The target is the ATP synthase epsilon chain of an Acetobacteraceae bacterium.

Target sequence: MAIQLELLSPHKEWCNGEYDMVVVPGSEGDLGALEGHEKTCLFLRAGVVTLFQGGEAVRNIFVSSGFAQITPKSVTVLASQVQEVADLSVDVARQKLETAMSALTNASAANQADLFKLSQEIQTAQAELHAAKELIK

Starting nanobody, numbered sequentially along the chain: QVQLQESGGGLVQAGGSLRLSCVASGRTRNIPLWVWFRQAPGKERKFVAAIVSDRIRPAESVKGRFTISRDNAKNTVHLQMNSLKPEDTAVYYCHSTTDYSQKGYWGKGTQVTVSS

Folding the sequences together gives this model.
């Protein structure tokens, strides 16, 4: 039995396919979706979507913070960044984090929306770095 | 949602040390980023130091003197302040976001006063 996965970003880059299970990085904790899963919507933290076939993890896909909709037949993930973990670079992720941290040192605390956006960028870059370090090896 | 409470401020002579703490309560699971800011009288609130995971970034003005650290088991971030100078006098604020919230959180601040 299989569940259909669709990963969407604003640039219309996505991964589409069928898997035995899809694990998404829910903001409240990881959630595994298999065929027959009750309809559910959840916010995602930046992290890794893990795709299983035959009881084994066959793909790892990094996503930024976003949203997932799960139905008995499908999982749809919406995120501003979607990228195969195998294509991540520790050096690139580290540079993204360094750049975002440097921007934080100059951020105006008076502009709460900008501070929040920058904080989200830092958290996304850290999650990307973590995924690259733990899963590429 | 999340409440942040700073402690550890006080009056200290120049060259002295203080250790600030900020504890998070409420729905505090997965706080990945902690930031300290400070506000001197009549000035804007300014960045002091940040920690995400084990990576730290101090402001240039405090580099080598201040060290930020975290204790995840206690949902707490610390700021160790050494070699304090009168220009470090300010209210120190803790700031954080959570990965499930759409806003940032601020503590109420703790006063640090460094006398000559």
């Amino acid at each position: 039995m299989a569940i259909q996965l669709e990963l969407l970003s604003p640039h219309k880059e996505w991964c589409n396919g069928e898997y035995d299970m899809v694990v998404v990085p829910g903001s409240e904790g990881d959630l595994g979706a298999l065929e027959g899963h009750e309809k559910t919507c959840l916010f995602l933290r930046a992290g890794v979507v893990t795709l299983f076939q035959g009881g084994e993890a066959v793909r790892n896909i990094f996503v930024s913070s976003g949203f997932a909709q799960i139905t008995p037949k499908s999982v749809t993930v919406l995120a501003s960044q979607v990228q195969e973990v195998a294509d991540l670079s520790v050096d690139v992720a580290r540079q993204k984090l360094e750049t975002a941290m440097s921007a934080l040192t100059n951020a105006s605390a008076a502009n709460q929306a900008d501070l929040f956006k920058l904080s989200q960028e830092i958290q996304t870059a850290q999650a990307e770095l973590h995924a690259a370090k733990e899963l590429i090896k | 949602q999340v409440q942040l409470q700073e402690s550890g401020g006080g009056l200290v002579q120049a060259g002295g040390s203080l250790r600030l703490s900020c504890v998070a309560s409420g729905r505090t699971r997965n706080i990945p980023l902690w930031v300290w800011f400070r506000q001197a009288p009549g000035k804007e609130r300014k960045f002091v130091a940040a920690i995400v995971s084990d990576r730290i970034r101090p402001a240039e003005s405090v580099k080598g003197r201040f060290t930020i650290s975290r204790d995840n088991a206690k949902n707490t971030v610390h700021l160790q302040m050494n070699s304090l100078k009168p220009e470090d006098t300010a209210v120190y604020y803790c700031h954080s976001t959570t990965d499930y919230s759409q806003k940032g959180y601020w503590g109420k601040g703790t006063q640090v006063t460094v006398s000559s």

All structures and binding outcomes here are computed predictions, and none comes from an experiment.

Round 1 makes D99V and G104Q in CDR3, and predicted affinity rises relative to the starting design. D99 lies against target R45, whereas V99 packs on target Q120 and Q123. G104 only grazes target F116, while Q104 packs on that ring and hydrogen bonds to the backbone of target Q112. Binder Q102 also gains contact with F116. Fuller coverage of this helix plausibly helps, though neither change is tested alone. The variant becomes the template, the design on which further changes are made.

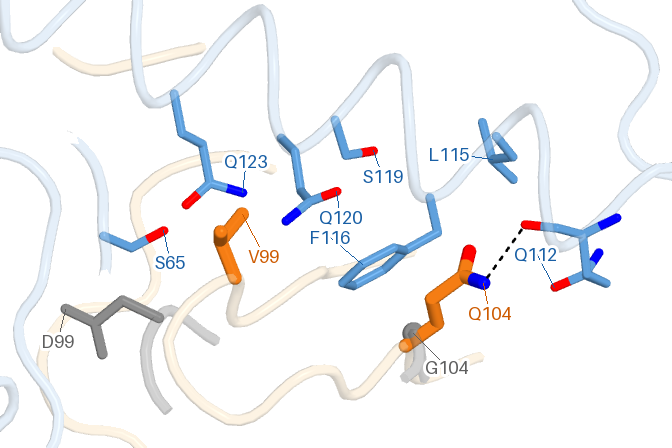
D99V and G104Q near target Q112, F116, Q120 and Q123, with old side chains gray, new ones orange and target residues blue. In every panel, a dashed line is a polar contact in that particular model; the discussion ignores those that don't recur across predictions.

Round 2 makes N30D in CDR1 and Q102K in CDR3, and the modelled interface is likely about as good as the template's. D30 gives up a faint contact with target S27, and K102 rests on target F116 as glutamine does. Binder R29 approaches the like-charged target R45, without evident net cost. The template is kept.

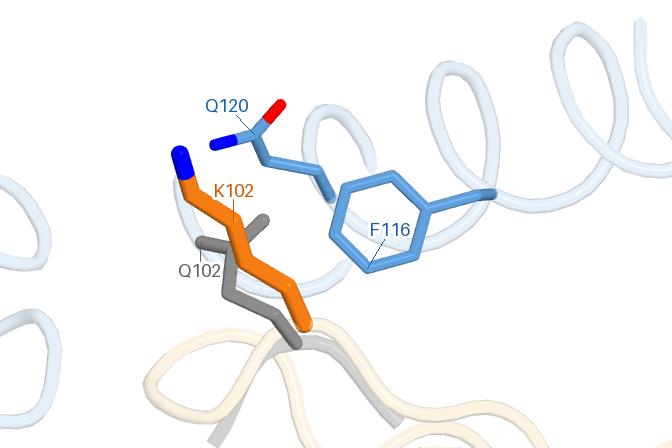
Q102K near target F116 and Q120.

In round 3, once I31N in CDR1 and Y100P in CDR3 are introduced, the binder is predicted to bind more loosely. Y100 packs on target S27, but proline only brushes S27 and F43. N31 skims target Q123, where isoleucine has no stable contact. Losing the broad aromatic side chain may be the cost. Neither change is kept.

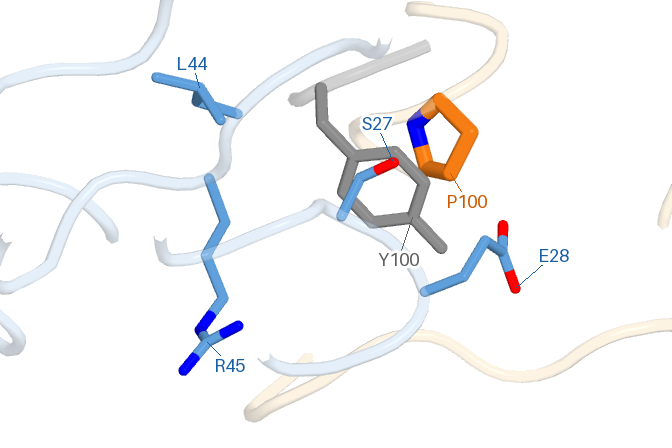
Y100P near target S27, E28, L44 and R45.

Bearing A50I and V52M in CDR2 and H95S in CDR3, the round 4 binder is expected to bind far less strongly. No reliable pose emerges. In the template, V52 fits against target M101, I122 and Q126, A50 sits at the edge of target M101 and L104, and H95 covers target L115. Larger side chains may crowd the first two sites, while serine may leave the leucine uncovered.

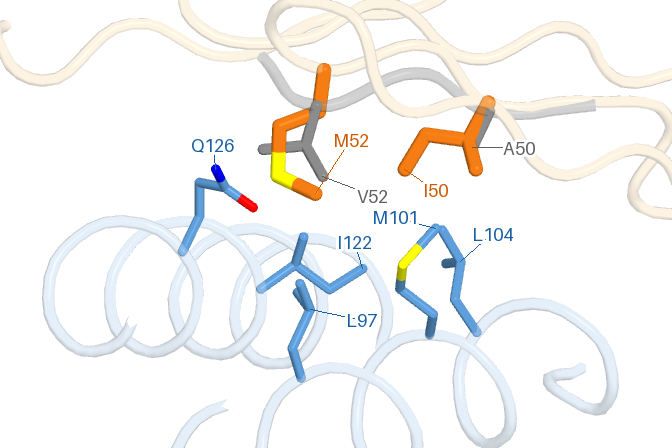
V52M and A50I near target M101, L104, I122 and Q126.

For round 5, with V52H and R55Q in CDR2 and T97K in CDR3, predicted affinity falls steeply. The complex cannot be modelled with confidence. Histidine brings a polar ring to the largely hydrophobic site of V52, and glutamine cannot reproduce the salt bridge from R55 to target E98. T97 packs on target F116 and S119 and hydrogen bonds to S119 and, through backbone, Q123, a close fit that a long lysine may disrupt.

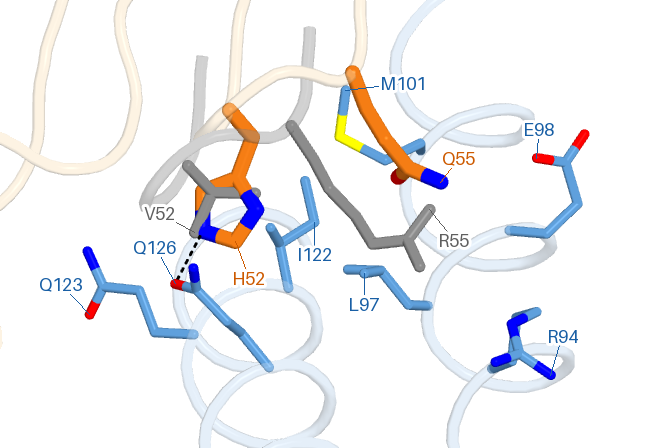
V52H and R55Q near target E98, M101, I122 and Q126.

Round 6 makes R27K, R29S and L33V in CDR1, and the computed interface is likely far worse than the template's. Both arginines form salt bridges with target E28; afterwards K27 has no stable contact and S29 offers only a hydrogen bond. L33 spans target S119, I122 and Q123, but the shorter valine reaches only I122. Binder H95 also leaves target L115. New packing by binder R55 on target M101 and binder Q104 on target Q112 apparently fails to compensate.

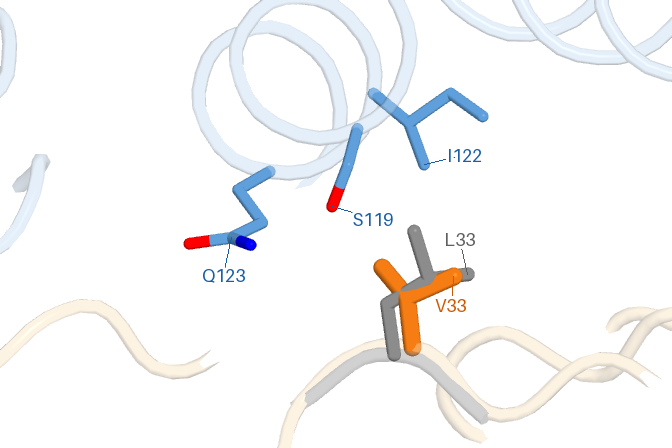
L33V near target S119, I122 and Q123.

In round 7, with P32R in CDR1 and S53F and R57N in CDR2, the binder is predicted to bind much more loosely. R32 still packs on target Q123 but brings positive charge close to target R45. F53 contacts target Q126 as serine does. N57 keeps target M101 and hydrogen bonds to its backbone, but loses the arginine's salt bridge to target E98 and packing on T105. Repulsion and lost reach may both contribute.

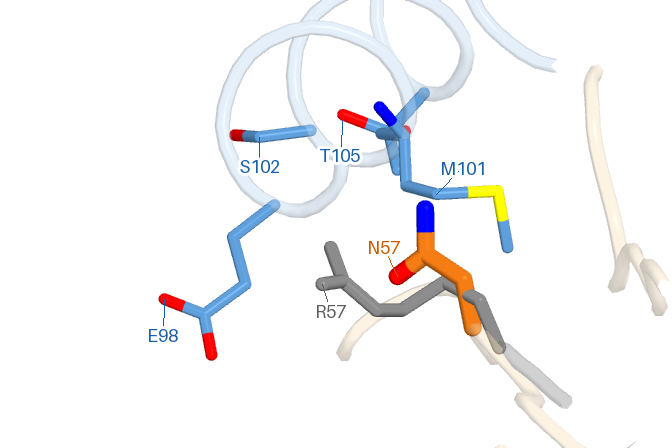
R57N near target E98, M101, S102 and T105.

Bearing R29Q and Y100R, the round 8 binder is expected to bind less strongly. The salt bridge to target E28 passes from position 29 to R100, which packs on target F43 in place of S27. Binder S101 gains target Q120, but V99 loses both Q120 and Q123, and L33 loses Q123. The new charge pair thus seems to come at the expense of helix packing.

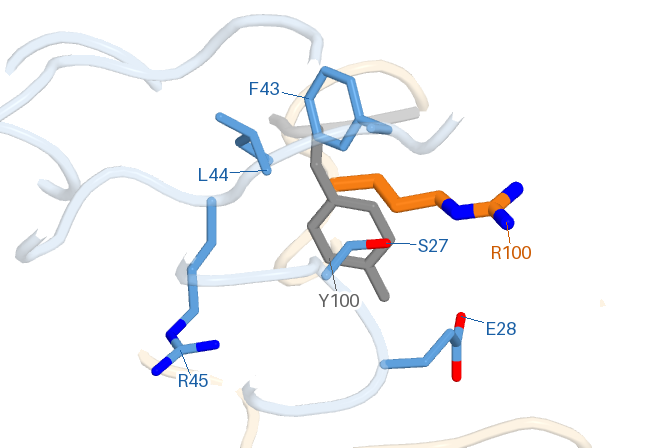
Y100R near target S27, E28 and F43.

For round 9, with Q102W and K103F in CDR3, predicted affinity falls. W102 packs on target Q120 as well as F116, while F103, like the lysine, hardly reaches F116. Binder T97 loses its contact with that ring, so the added aromatic bulk may displace existing packing.

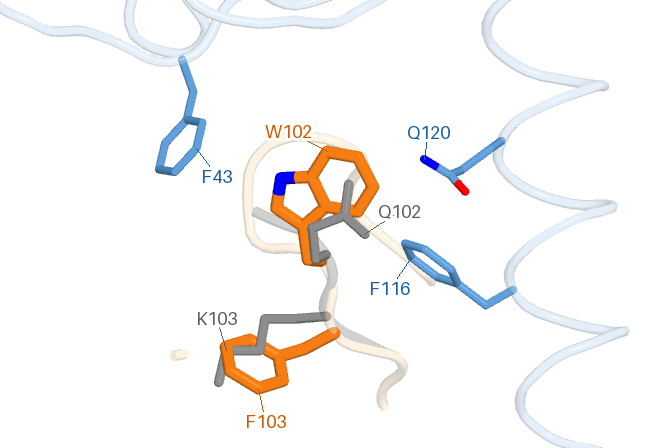
Q102W and K103F near target F43, F116 and Q120.

Round 10 combines R27Y, S53R and Y100R, and the modelled interface is likely far worse than the template's. No dependable pose is found. Tyrosine cannot supply the salt bridge from R27 to target E28, and arginines replace both the small S53 on target Q126 and the aromatic Y100 on target S27. Their separate effects are unresolved.

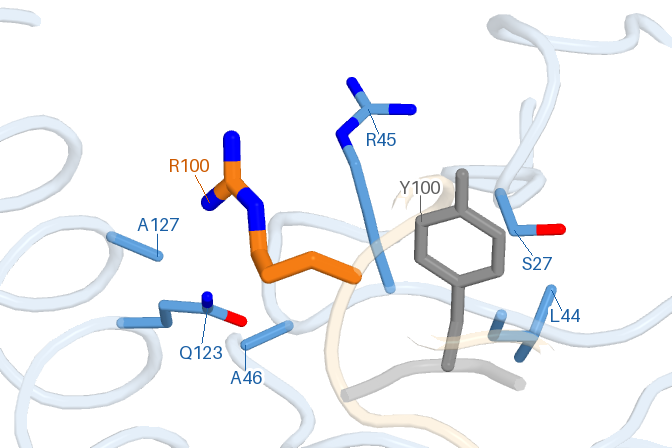
Y100R near target S27, L44, R45 and Q123.

In round 11, once L33S, R57T and Q104K are introduced, the binder is predicted to bind much more loosely. Its placement on the target is uncertain. Serine lacks the hydrophobic reach of L33 toward target I122, and threonine is much shorter than R57, which extends over target M101 and T105. Lysine replaces the amide side chain that bonds to the backbone of target Q112. Any of these could matter.

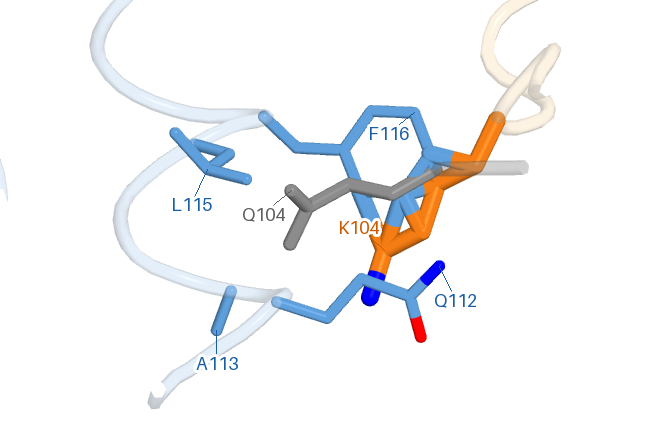
Q104K near target Q112, L115 and F116.

Bearing V35D, A50G and Y100R, the round 12 binder is expected to bind far less strongly. Again there is no trustworthy pose. V35 and A50 lightly touch the hydrophobic patch at target L104, where a buried carboxylate would be costly and glycine could leave a gap. The loss of Y100 from target S27 may add to this.

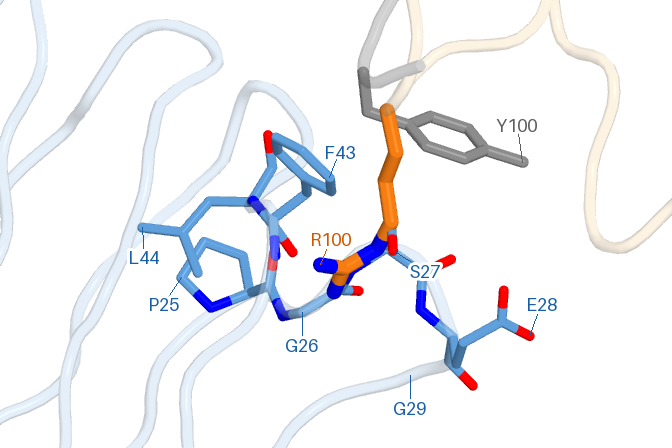
Y100R, laid onto the template's pose, near target S27, E28 and F43.

For round 13, with I31N in CDR1, R57K in CDR2 and S101L in CDR3, predicted affinity rises. Positions 31 and 101 have no stable target contact before or after. K57 keeps the packing on target T105 but loses M101 and the salt bridge to E98, so that bridge appears dispensable. The contacts do not explain the gain. All three changes pass into the new template.

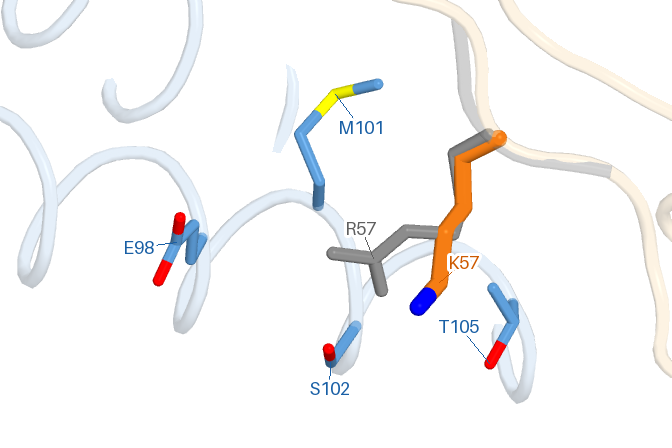
R57K near target E98, M101, S102 and T105.

Round 14 makes R29F, N30D and S53G, and the computed interface is likely far worse than the new template's. The binder adopts a different pose, in which G53 grazes target P10, whereas S53 packs on target Q126. Positions 29 and 30 make no lasting contact in either model. Glycine may loosen CDR2, although its effect is not isolated.

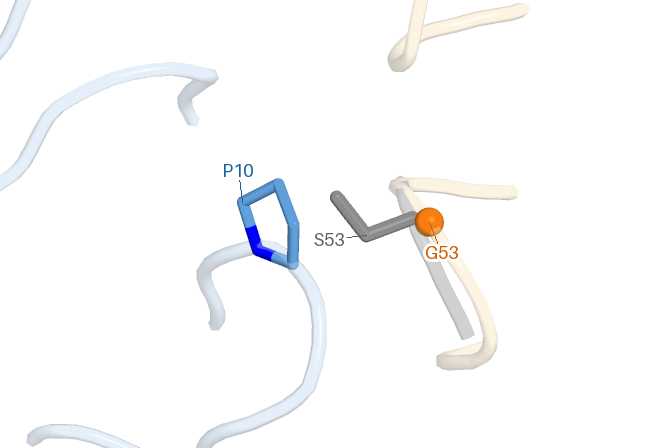
S53G near target P10, with the template laid onto the variant's pose.

In round 15, with N30D and P32T, the binder is predicted to bind more loosely. P32 packs on target Q123, which threonine only skims, and D30 makes no stable contact. Binder R29 hydrogen bonds to the backbone of target S27 but also presses against the like-charged target R45. The rigid proline may help hold CDR1 in place.

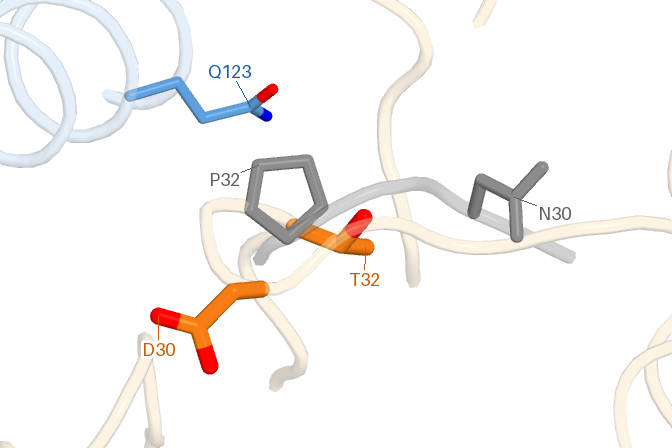
P32T and N30D near target Q123.

Bearing N30D and Y100P, the round 16 binder is expected to bind far less strongly. P100 packs on target S27 and F43, as Y100 does in this template, and position 30 stays clear of the target. The contacts leave the drop unexplained, though proline may distort CDR3, which would also fit round 3.

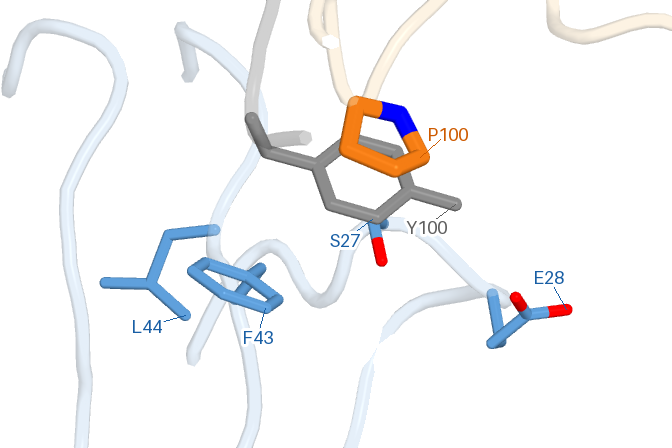
Y100P near target S27, E28, F43 and L44.

For round 17, with R29F and N30D in CDR1 and P58Y in CDR2, predicted affinity falls. F29 has no stable contact, D30 forms a salt bridge with target R45, and Y58 brushes target T105. Binder R55 and K57 gain packing on target M101, and K57 hydrogen bonds to target S102. Binder P32, however, leaves target Q123, a loss that may outweigh these additions.

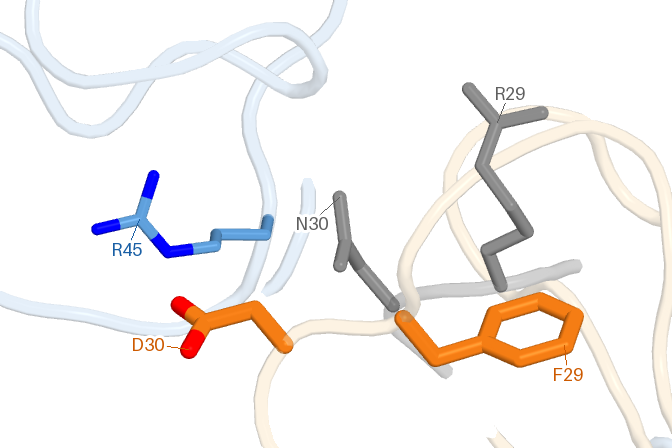
N30D and R29F near target R45.

The best design is the round 13 template, carrying I31N, R57K, D99V, S101L and G104Q. Its interface is modelled with confidence, and it is predicted to bind better than the starting nanobody.

Final sequence: QVQLQESGGGLVQAGGSLRLSCVASGRTRNNPLWVWFRQAPGKERKFVAAIVSDRIKPAESVKGRFTISRDNAKNTVHLQMNSLKPEDTAVYYCHSTTVYLQKQYWGKGTQVTVSS

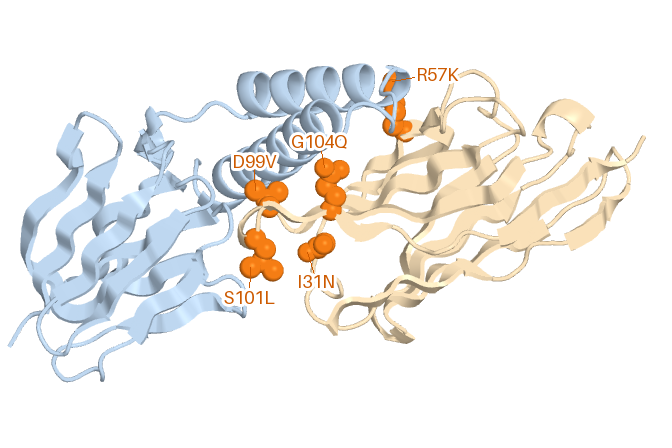
The final complex, with the target pale blue, the binder pale orange and side chains that differ from the start as orange spheres.

The predictions favor close packing along the target's helices, although no change is tested singly. The nanobody's framework supplies hydrophobic cover, with F37 and W106 on target A109 and L115, and F47 on target L104 and T105. The loops add leucine at 33 and compact valine at 52 around target I122, histidine at 95 on L115, and proline at 32, threonine at 97 and valine at 99 around Q123. Binder position 104 suits a glutamine that reaches target F116 and the Q112 backbone, 53 a serine on target Q126, and 57 a long basic side chain that reaches target T105. At the edge, the favored design keeps R27 paired with target E28 and the aromatic Y100 on target S27 and F43.

The predictions disfavor variants that shorten binder L33, enlarge V52, place charge at 35 or 97, put proline or arginine at 100, or crowd target F116 with aromatic rings. Added salt bridges bring no predicted gain in the variants that also lose packing on target Q123.